Q: The target is PTS system transporter subunit IIB: MNKKIVAVCESERSLNSLKMAANDLGFDLVYEIQENDNIKNELSIYDIEDASIVLFVTSDSIESIEKIDRFIDREFYEVDPKYIIEDAKSIVSEILIDLN

The starting antibody Fv is: VH: EVQLLESGGGLVQPGGSLRLSCAASGFSIDGLTMSWVRQAPGKGLEWVSSISGVDGSAYYADSVKGRFTISRDNSKNTLYLQMNSLRAEDTAVYYCARFVHFIRSKKVYEHVWGQGTTVTVSS VL: QAVLTQPASLSASPGASASLTCTLRSGINVGDETIYWYQQKPGSPPQYLLRYKSDSRKQQGSGVPSRFSGSKDASANAGILLISGLQSEDEADYYCMIAGVTTAVFGGGTKLTVL

Here is the predicted structure of the unmutated complex.
Amino acid sequence: MNKKIVAVCESERSLNSLKMAANDLGFDLVYEIQENDNIKNELSIYDIEDASIVLFVTSDSIESIEKIDRFIDREFYEVDPKYIIEDAKSIVSEILIDLN
Amino acid sequence: EVQLLESGGGLVQPGGSLRLSCAASGFSIDGLTMSWVRQAPGKGLEWVSSISGVDGSAYYADSVKGRFTISRDNSKNTLYLQMNSLRAEDTAVYYCARFVHFIRSKKVYEHVWGQGTTVTVSS
Amino acid sequence: QAVLTQPASLSASPGASASLTCTLRSGINVGDETIYWYQQKPGSPPQYLLRYKSDSRKQQGSGVPSRFSGSKDASANAGILLISGLQSEDEADYYCMIAGVTTAVFGGGTKLTVL
Repeated sequence: MNKKIVAVCESERSLNSLKMAANDLGFDLVYEIQENDNIKNELSIYDIEDASIVLFVTSDSIESIEKIDRFIDREFYEVDPKYIIEDAKSIVSEILIDLN
Repeated sequence: EVQLLESGGGLVQPGGSLRLSCAASGFSIDGLTMSWVRQAPGKGLEWVSSISGVDGSAYYADSVKGRFTISRDNSKNTLYLQMNSLRAEDTAVYYCARFVHFIRSKKVYEHVWGQGTTVTVSS
Repeated sequence: QAVLTQPASLSASPGASASLTCTLRSGINVGDETIYWYQQKPGSPPQYLLRYKSDSRKQQGSGVPSRFSGSKDASANAGILLISGLQSEDEADYYCMIAGVTTAVFGGGTKLTVL
């Protein structure tokens, strides 16, 4: 079974990098984009509860994330979008190894 | 506990070759980006090379391109640096290192450095 | 032009504070970079101290005293390592670093003397 990652991204660019990594590494990706205090493709509580990994691809603290209380009981990873844009596969691979 | 242990340093003449090893313990290098960093006597730190854990792509500082080759053997949990056409300016302590780019809630990660192995290139 | 520039040396008294700067070259905005800091004592490998992107995105190394902290001076395009309450064991070389996923660049290092 594939690992399932839920991600909160700041942009289409970092999201697209994660999508390519999901195809290459074979993990399932469910995502939302938060731009200018708006949420596109908002993650459900069920998506968040079902995830193996919660990943914030954000330049700022998770305290600035809209509706952050959806994640209150989840352990999570944070990574700067620049690293995901540069090489999402390497970063996600390292996170998947860390999880185990 | 997480450790990196370098070996293979020594005295070599200009134009010679050496192969450095970095044995990892307490974690697997499989899937991780690993790096070599060197420090010449009395000088600062200089990144030398990195190797991707996903596709094995190798990256080099300009000062060593074409002369050094980074590689890994995941079955031995070991990183290598093949150094050819050595020059006096390659004299340094060589460290292997792992850098971490993510933050995990409730856990603090160290960037891991080995003890270093000394390479002296001298006639 | 060096990517990261650090003063070669700095002296400060025990109990005082030292502010170690790491200036990025023109074309690299310090606001976009996470600045990593390492301490190195003679005969030893570097030791990770902390990383700093912003007050909301930072991480202290395990066991690193809280008197070590990171900040930035945007007008100078510089990362800053502040060491308060200086102790004799803080005498060391200090390096800043910025990194990509598969590359890294170090500053030239600052020798801190505690007199």

A: All the structures and effects discussed here come from computational prediction, and none is measured.

Q: With each chain numbered sequentially, what does S56Y do in CDR-L2 of the light chain (LC)?

A: It is predicted to be tolerated. LC Ser56 rests against Ser61 in a target loop, and tyrosine does the same. The much larger ring finds no additional steady partner, and serine stays.

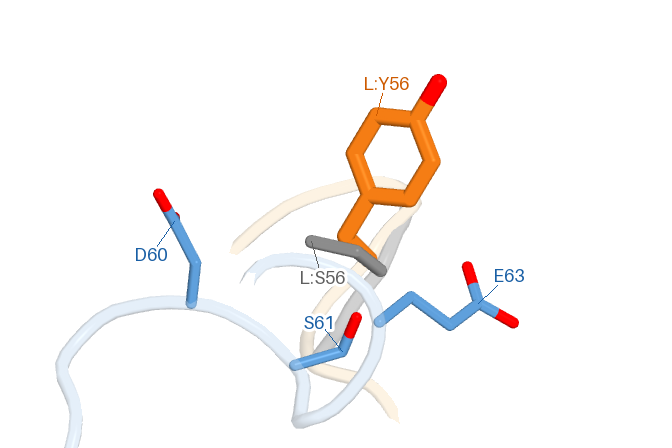
LC S56Y near target Asp60, Ser61 and Glu63, with the old side chain in gray, the new one in orange and target residues in blue. Throughout, dashed lines are the polar contacts of just the one model drawn; the text goes by what most predictions agree on, which may be fewer bonds.

Q: What about T33A in CDR-H1 of the heavy chain (HC)?

A: Predicted binding is about the same. The backbone of HC Thr33 hydrogen-bonds to target Glu94, whereas alanine makes no steady contact. Meanwhile, HC His101 gains hydrogen bonds and packing with that glutamate, which may offset the loss. The parent sequence is unchanged.

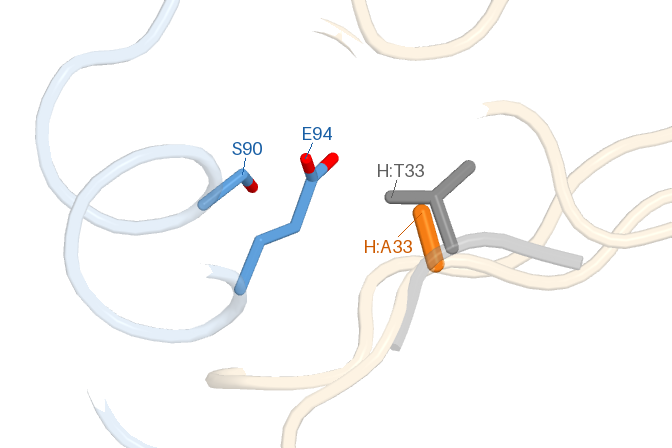
HC T33A with target Ser90 and Glu94.

Q: How does HC S105F fare in CDR-H3?

A: It scores level with the parent sequence and is not kept. HC Ser105 lies against target Phe76, pairs with it backbone to backbone, and also hydrogen-bonds to its backbone through the hydroxyl. Phenylalanine preserves the packing and pairing but has no hydroxyl. Target Glu94 again exchanges HC Thr33 for HC His101 as its partner.

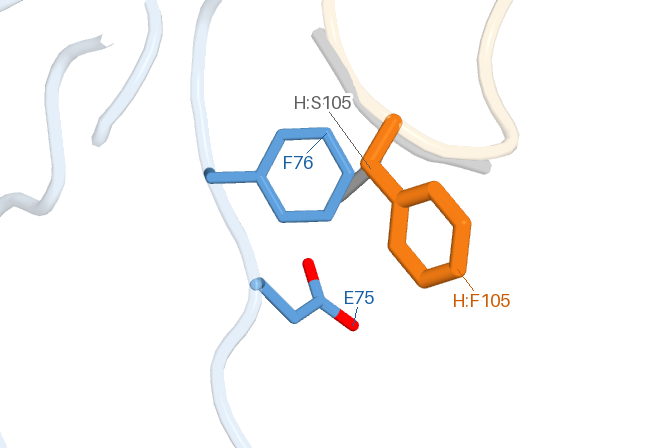
HC S105F beside target Glu75 and Phe76.

Q: And HC S105I, at the same position?

A: This too is predicted to be tolerated. Isoleucine still leans on target Phe76, though even the backbone pairing is gone, and the same exchange occurs at target Glu94. Contact with Phe76 is common to all three residues, so it may matter more than the hydrogen bonds. Serine remains.

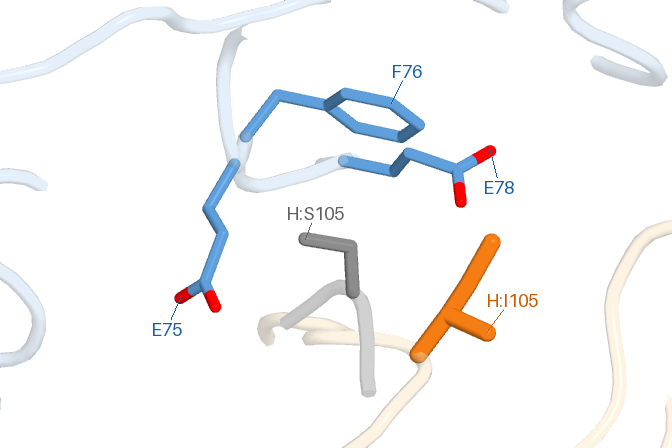
HC S105I with target Glu75, Phe76 and Glu78.

Q: What happens with LC E33D in CDR-L1?

A: Predicted binding holds steady. LC Glu33 forms a salt bridge with target Lys82, and aspartate maintains it despite being one carbon shorter, plausibly because lysine is long and flexible. HC Ser52 also gains a hydrogen bond to target Ser90. The parent sequence keeps glutamate.

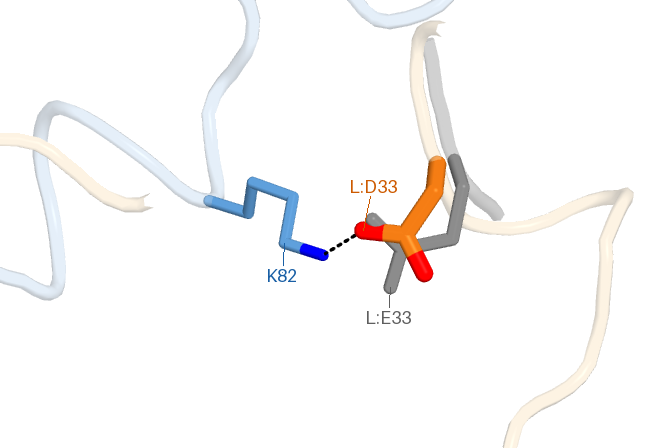
LC E33D next to target Lys82.

Q: What is the effect of LC A99W in CDR-L3?

A: It is predicted to be damaging, so alanine stays. LC Ala99 only grazes target Lys82 and Tyr83, while tryptophan makes a hydrogen bond from its backbone to Tyr83. New hydrogen bonds also join HC Ser52 to target Ser90 and LC Thr102 to target Glu86. These gains do not explain the result; one possibility is that the bulky ring strains the loop.

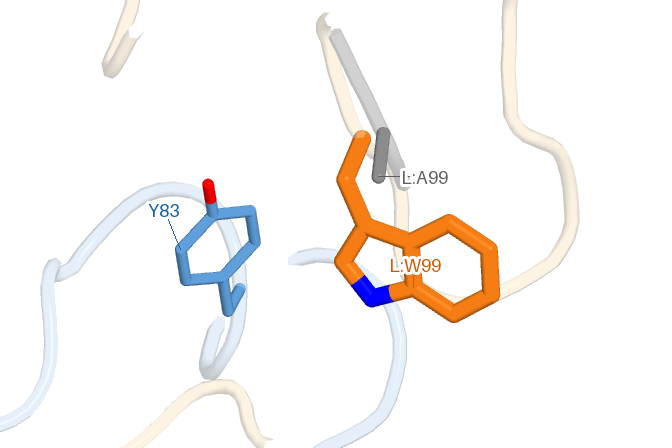
LC A99W beside target Tyr83.

Q: How about HC R98Y in CDR-H3?

A: Predicted binding is stronger, and this design becomes the parent sequence. Despite their opposite charges, HC Arg98 hardly reaches target Glu94. Tyrosine both packs against this helix residue and hydrogen-bonds to it. HC His101 gains a hydrogen bond to Glu94 as well, while HC Thr33 loses its own. A rigid ring tipped with a hydroxyl probably holds the glutamate better than a flexible arginine does.

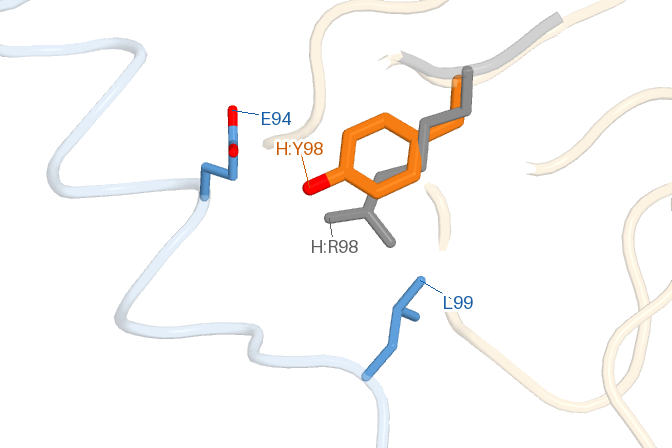
HC R98Y with target Glu94 and Leu99.

Q: Further along that loop, what does HC R104K do?

A: The design scores about the same as the new parent sequence. HC Arg104 lies against target Tyr77 and forms salt bridges with target Glu75 and Asp98. Lysine loses the Glu75 bridge, but retains the rest and hydrogen-bonds to Tyr77. Either long, positive side chain seems to suit this acidic patch, and arginine is retained.

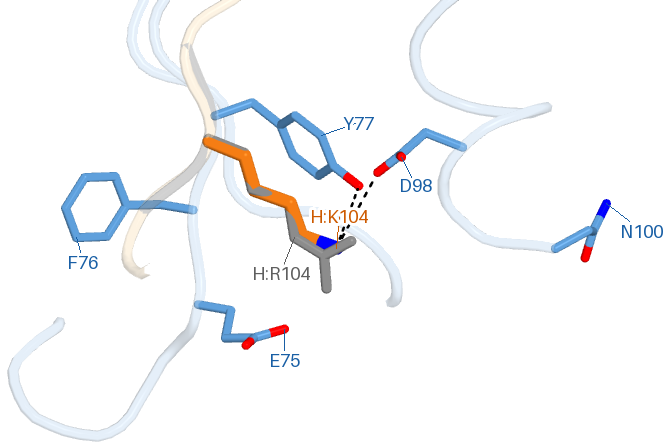
HC R104K among target Glu75, Phe76, Tyr77, Asp98 and Asn100.

Q: What comes of LC T102Y in CDR-L3?

A: It is expected to be an equally good binder and is not carried forward. LC Thr102 just brushes target Glu86 and Asp87. Tyrosine reaches far enough to pack against Asp87 and hydrogen-bond to it, and HC Thr33 picks up a hydrogen bond to target Ser90. The contacts alone do not show why these additions bring no benefit.

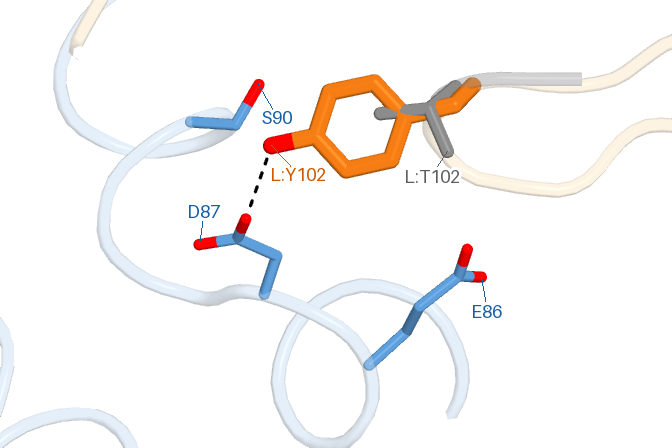
LC T102Y near target Glu86, Asp87 and Ser90.

Q: And HC Y109V in CDR-H3?

A: This mutation is predicted to boost binding, and it joins HC R98Y in the parent sequence. HC Tyr109 packs against target Asp98 and hydrogen-bonds to it, whereas valine scarcely meets it. Elsewhere, HC Val54 gains contact with target Ser90. That trade does not readily explain the improvement. Perhaps the smaller, beta-branched residue lets the loop settle more comfortably against the target.

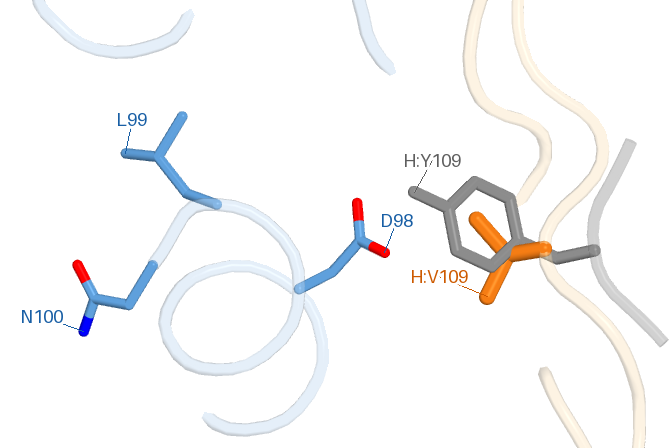
HC Y109V with target Asp98, Leu99 and Asn100.

Q: How does LC R57T fare in CDR-L2?

A: Predicted binding is essentially unchanged. LC Arg57 hydrogen-bonds to the backbones of target Thr58 and Asp60 and to the Thr58 side chain, and forms a salt bridge with target Glu78. The shorter threonine only skims Asp60 and Glu78. The network may be worth little overall, as polar contacts often are when water can replace them. Arginine stays.

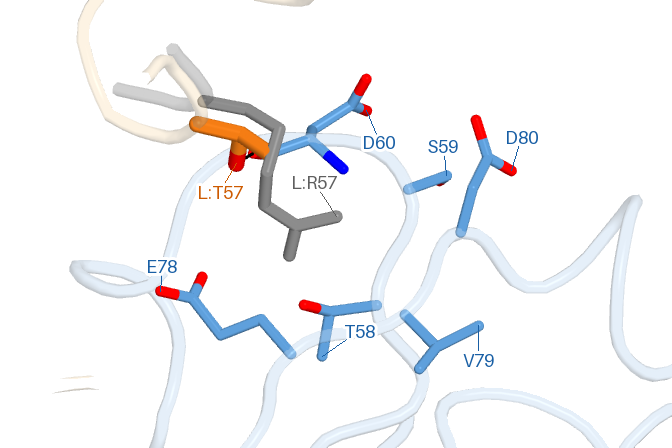
LC R57T facing target Thr58, Ser59, Asp60 and Glu78.

Q: Back in CDR-L3, what about LC A99G?

A: It is predicted to be tolerated, though it is not adopted. In the current parent sequence, the backbone of LC Ala99 hydrogen-bonds to target Tyr83, which glycine hardly contacts. HC Asp55 gains a salt bridge with target Lys89, while HC Val54 loses target Ser90 and HC His101 loses part of its hold on target Glu94. Set beside tryptophan, this suggests that the position accepts a smaller residue more readily than a much larger one.

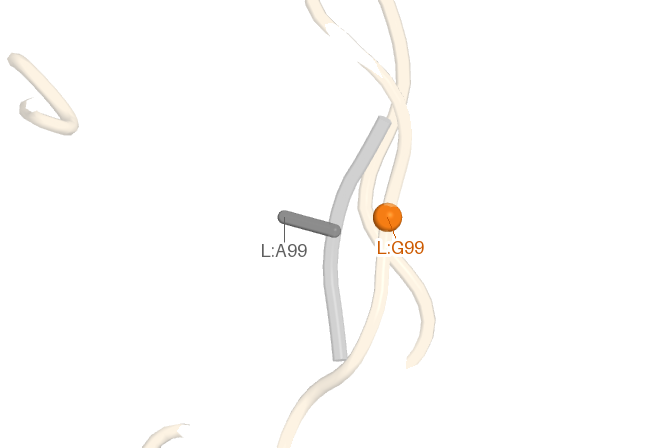
LC A99G, with no target residue near enough to be drawn.

Q: What does LC R57N do?

A: It scores on a par with the parent sequence, which keeps arginine. Asparagine replaces the whole arginine network with a hydrogen bond to the backbone of target Ser59. As with threonine, the implication is that neither length nor positive charge is essential here.

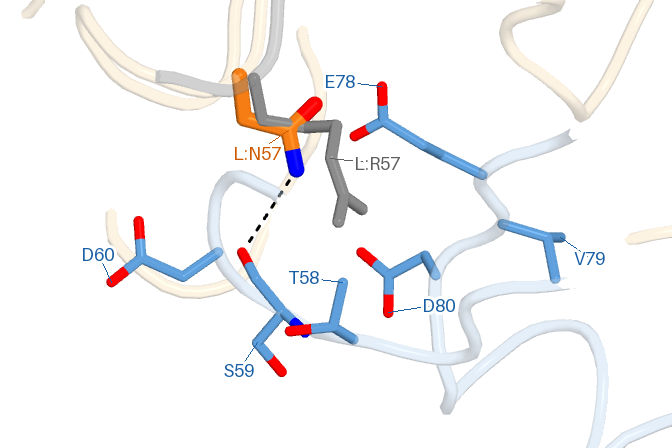
LC R57N facing target Thr58, Ser59, Asp60 and Glu78.

Q: What about the charge reversal LC D32R in CDR-L1?

A: Predicted binding stays about where it is. Both aspartate and arginine make only glancing contact with target Lys82, probably too little for their charge to matter. Aspartate remains.

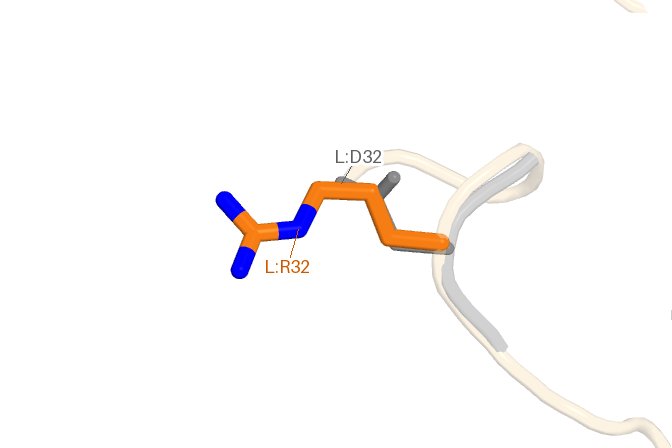
LC D32R, with no target residue close enough to show.

Q: And HC V54I in CDR-H2?

A: The design is expected to be a comparable binder, so valine stays. HC Val54 sits against Lys89 and Ser90 on a target helix, and isoleucine does likewise. Its extra carbon appears to fit without adding anything useful.

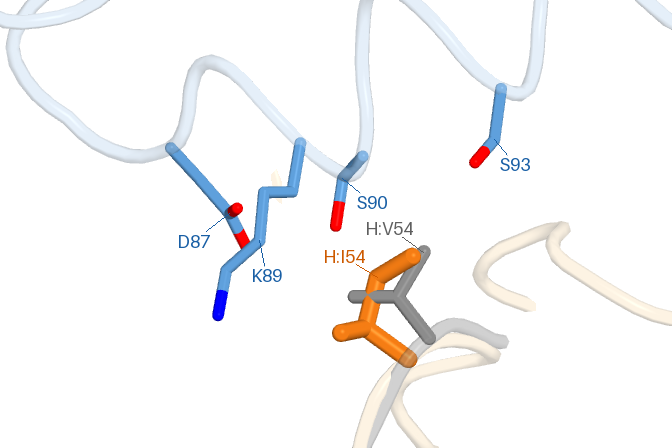
HC V54I near target Asp87, Lys89, Ser90 and Ser93.

Q: Which design is best overall?

A: The one carrying HC R98Y and HC Y109V, which scores far above the start and has a confidently predicted interface: VH: EVQLLESGGGLVQPGGSLRLSCAASGFSIDGLTMSWVRQAPGKGLEWVSSISGVDGSAYYADSVKGRFTISRDNSKNTLYLQMNSLRAEDTAVYYCAYFVHFIRSKKVVEHVWGQGTTVTVSS VL: QAVLTQPASLSASPGASASLTCTLRSGINVGDETIYWYQQKPGSPPQYLLRYKSDSRKQQGSGVPSRFSGSKDASANAGILLISGLQSEDEADYYCMIAGVTTAVFGGGTKLTVL

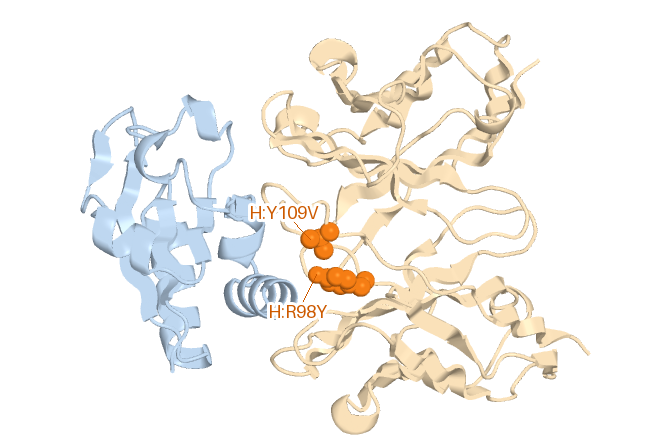
The whole final complex, with the target in pale blue, the binder in pale orange and the side chains of HC Tyr98 and HC Val109 as orange spheres.

Q: What does this target want from a binder?

A: The predictions favor an interface built around CDR-H3, spanning the target's strand at Tyr77 and its helix at Glu94. Tyrosine is preferred to arginine at HC 98, where it joins HC His101 in packing against target Glu94 and hydrogen-bonding to it. Valine is preferred to tyrosine at HC 109. HC 104 suits a long, positive side chain near target Asp98, HC 105 accepts varied residues against target Phe76, and HC 54 takes valine or isoleucine.

Other modelled contacts are untested by mutation. The ring of HC Phe102 lies among target Tyr77, Glu94, Ile95 and Asp98, and HC Ile103 pairs its backbone with that of target Glu78. Hydrophobic HC Leu32 meets target Glu94 and Ile97, while LC Val101 covers the patch around target Tyr83 and Ile91. LC Tyr36 hydrogen-bonds to target Tyr83, and LC Lys53 pairs with target Asp80.

Elsewhere the light chain is fairly permissive: either acidic residue serves at LC 33 opposite target Lys82, and LC 32, 56, 57 and 102 show no preference among the residues tried. The predictions do favor keeping LC 99 small and avoiding tryptophan there. They also argue against adding contacts for their own sake, since new hydrogen bonds can accompany unchanged or even weaker predicted binding.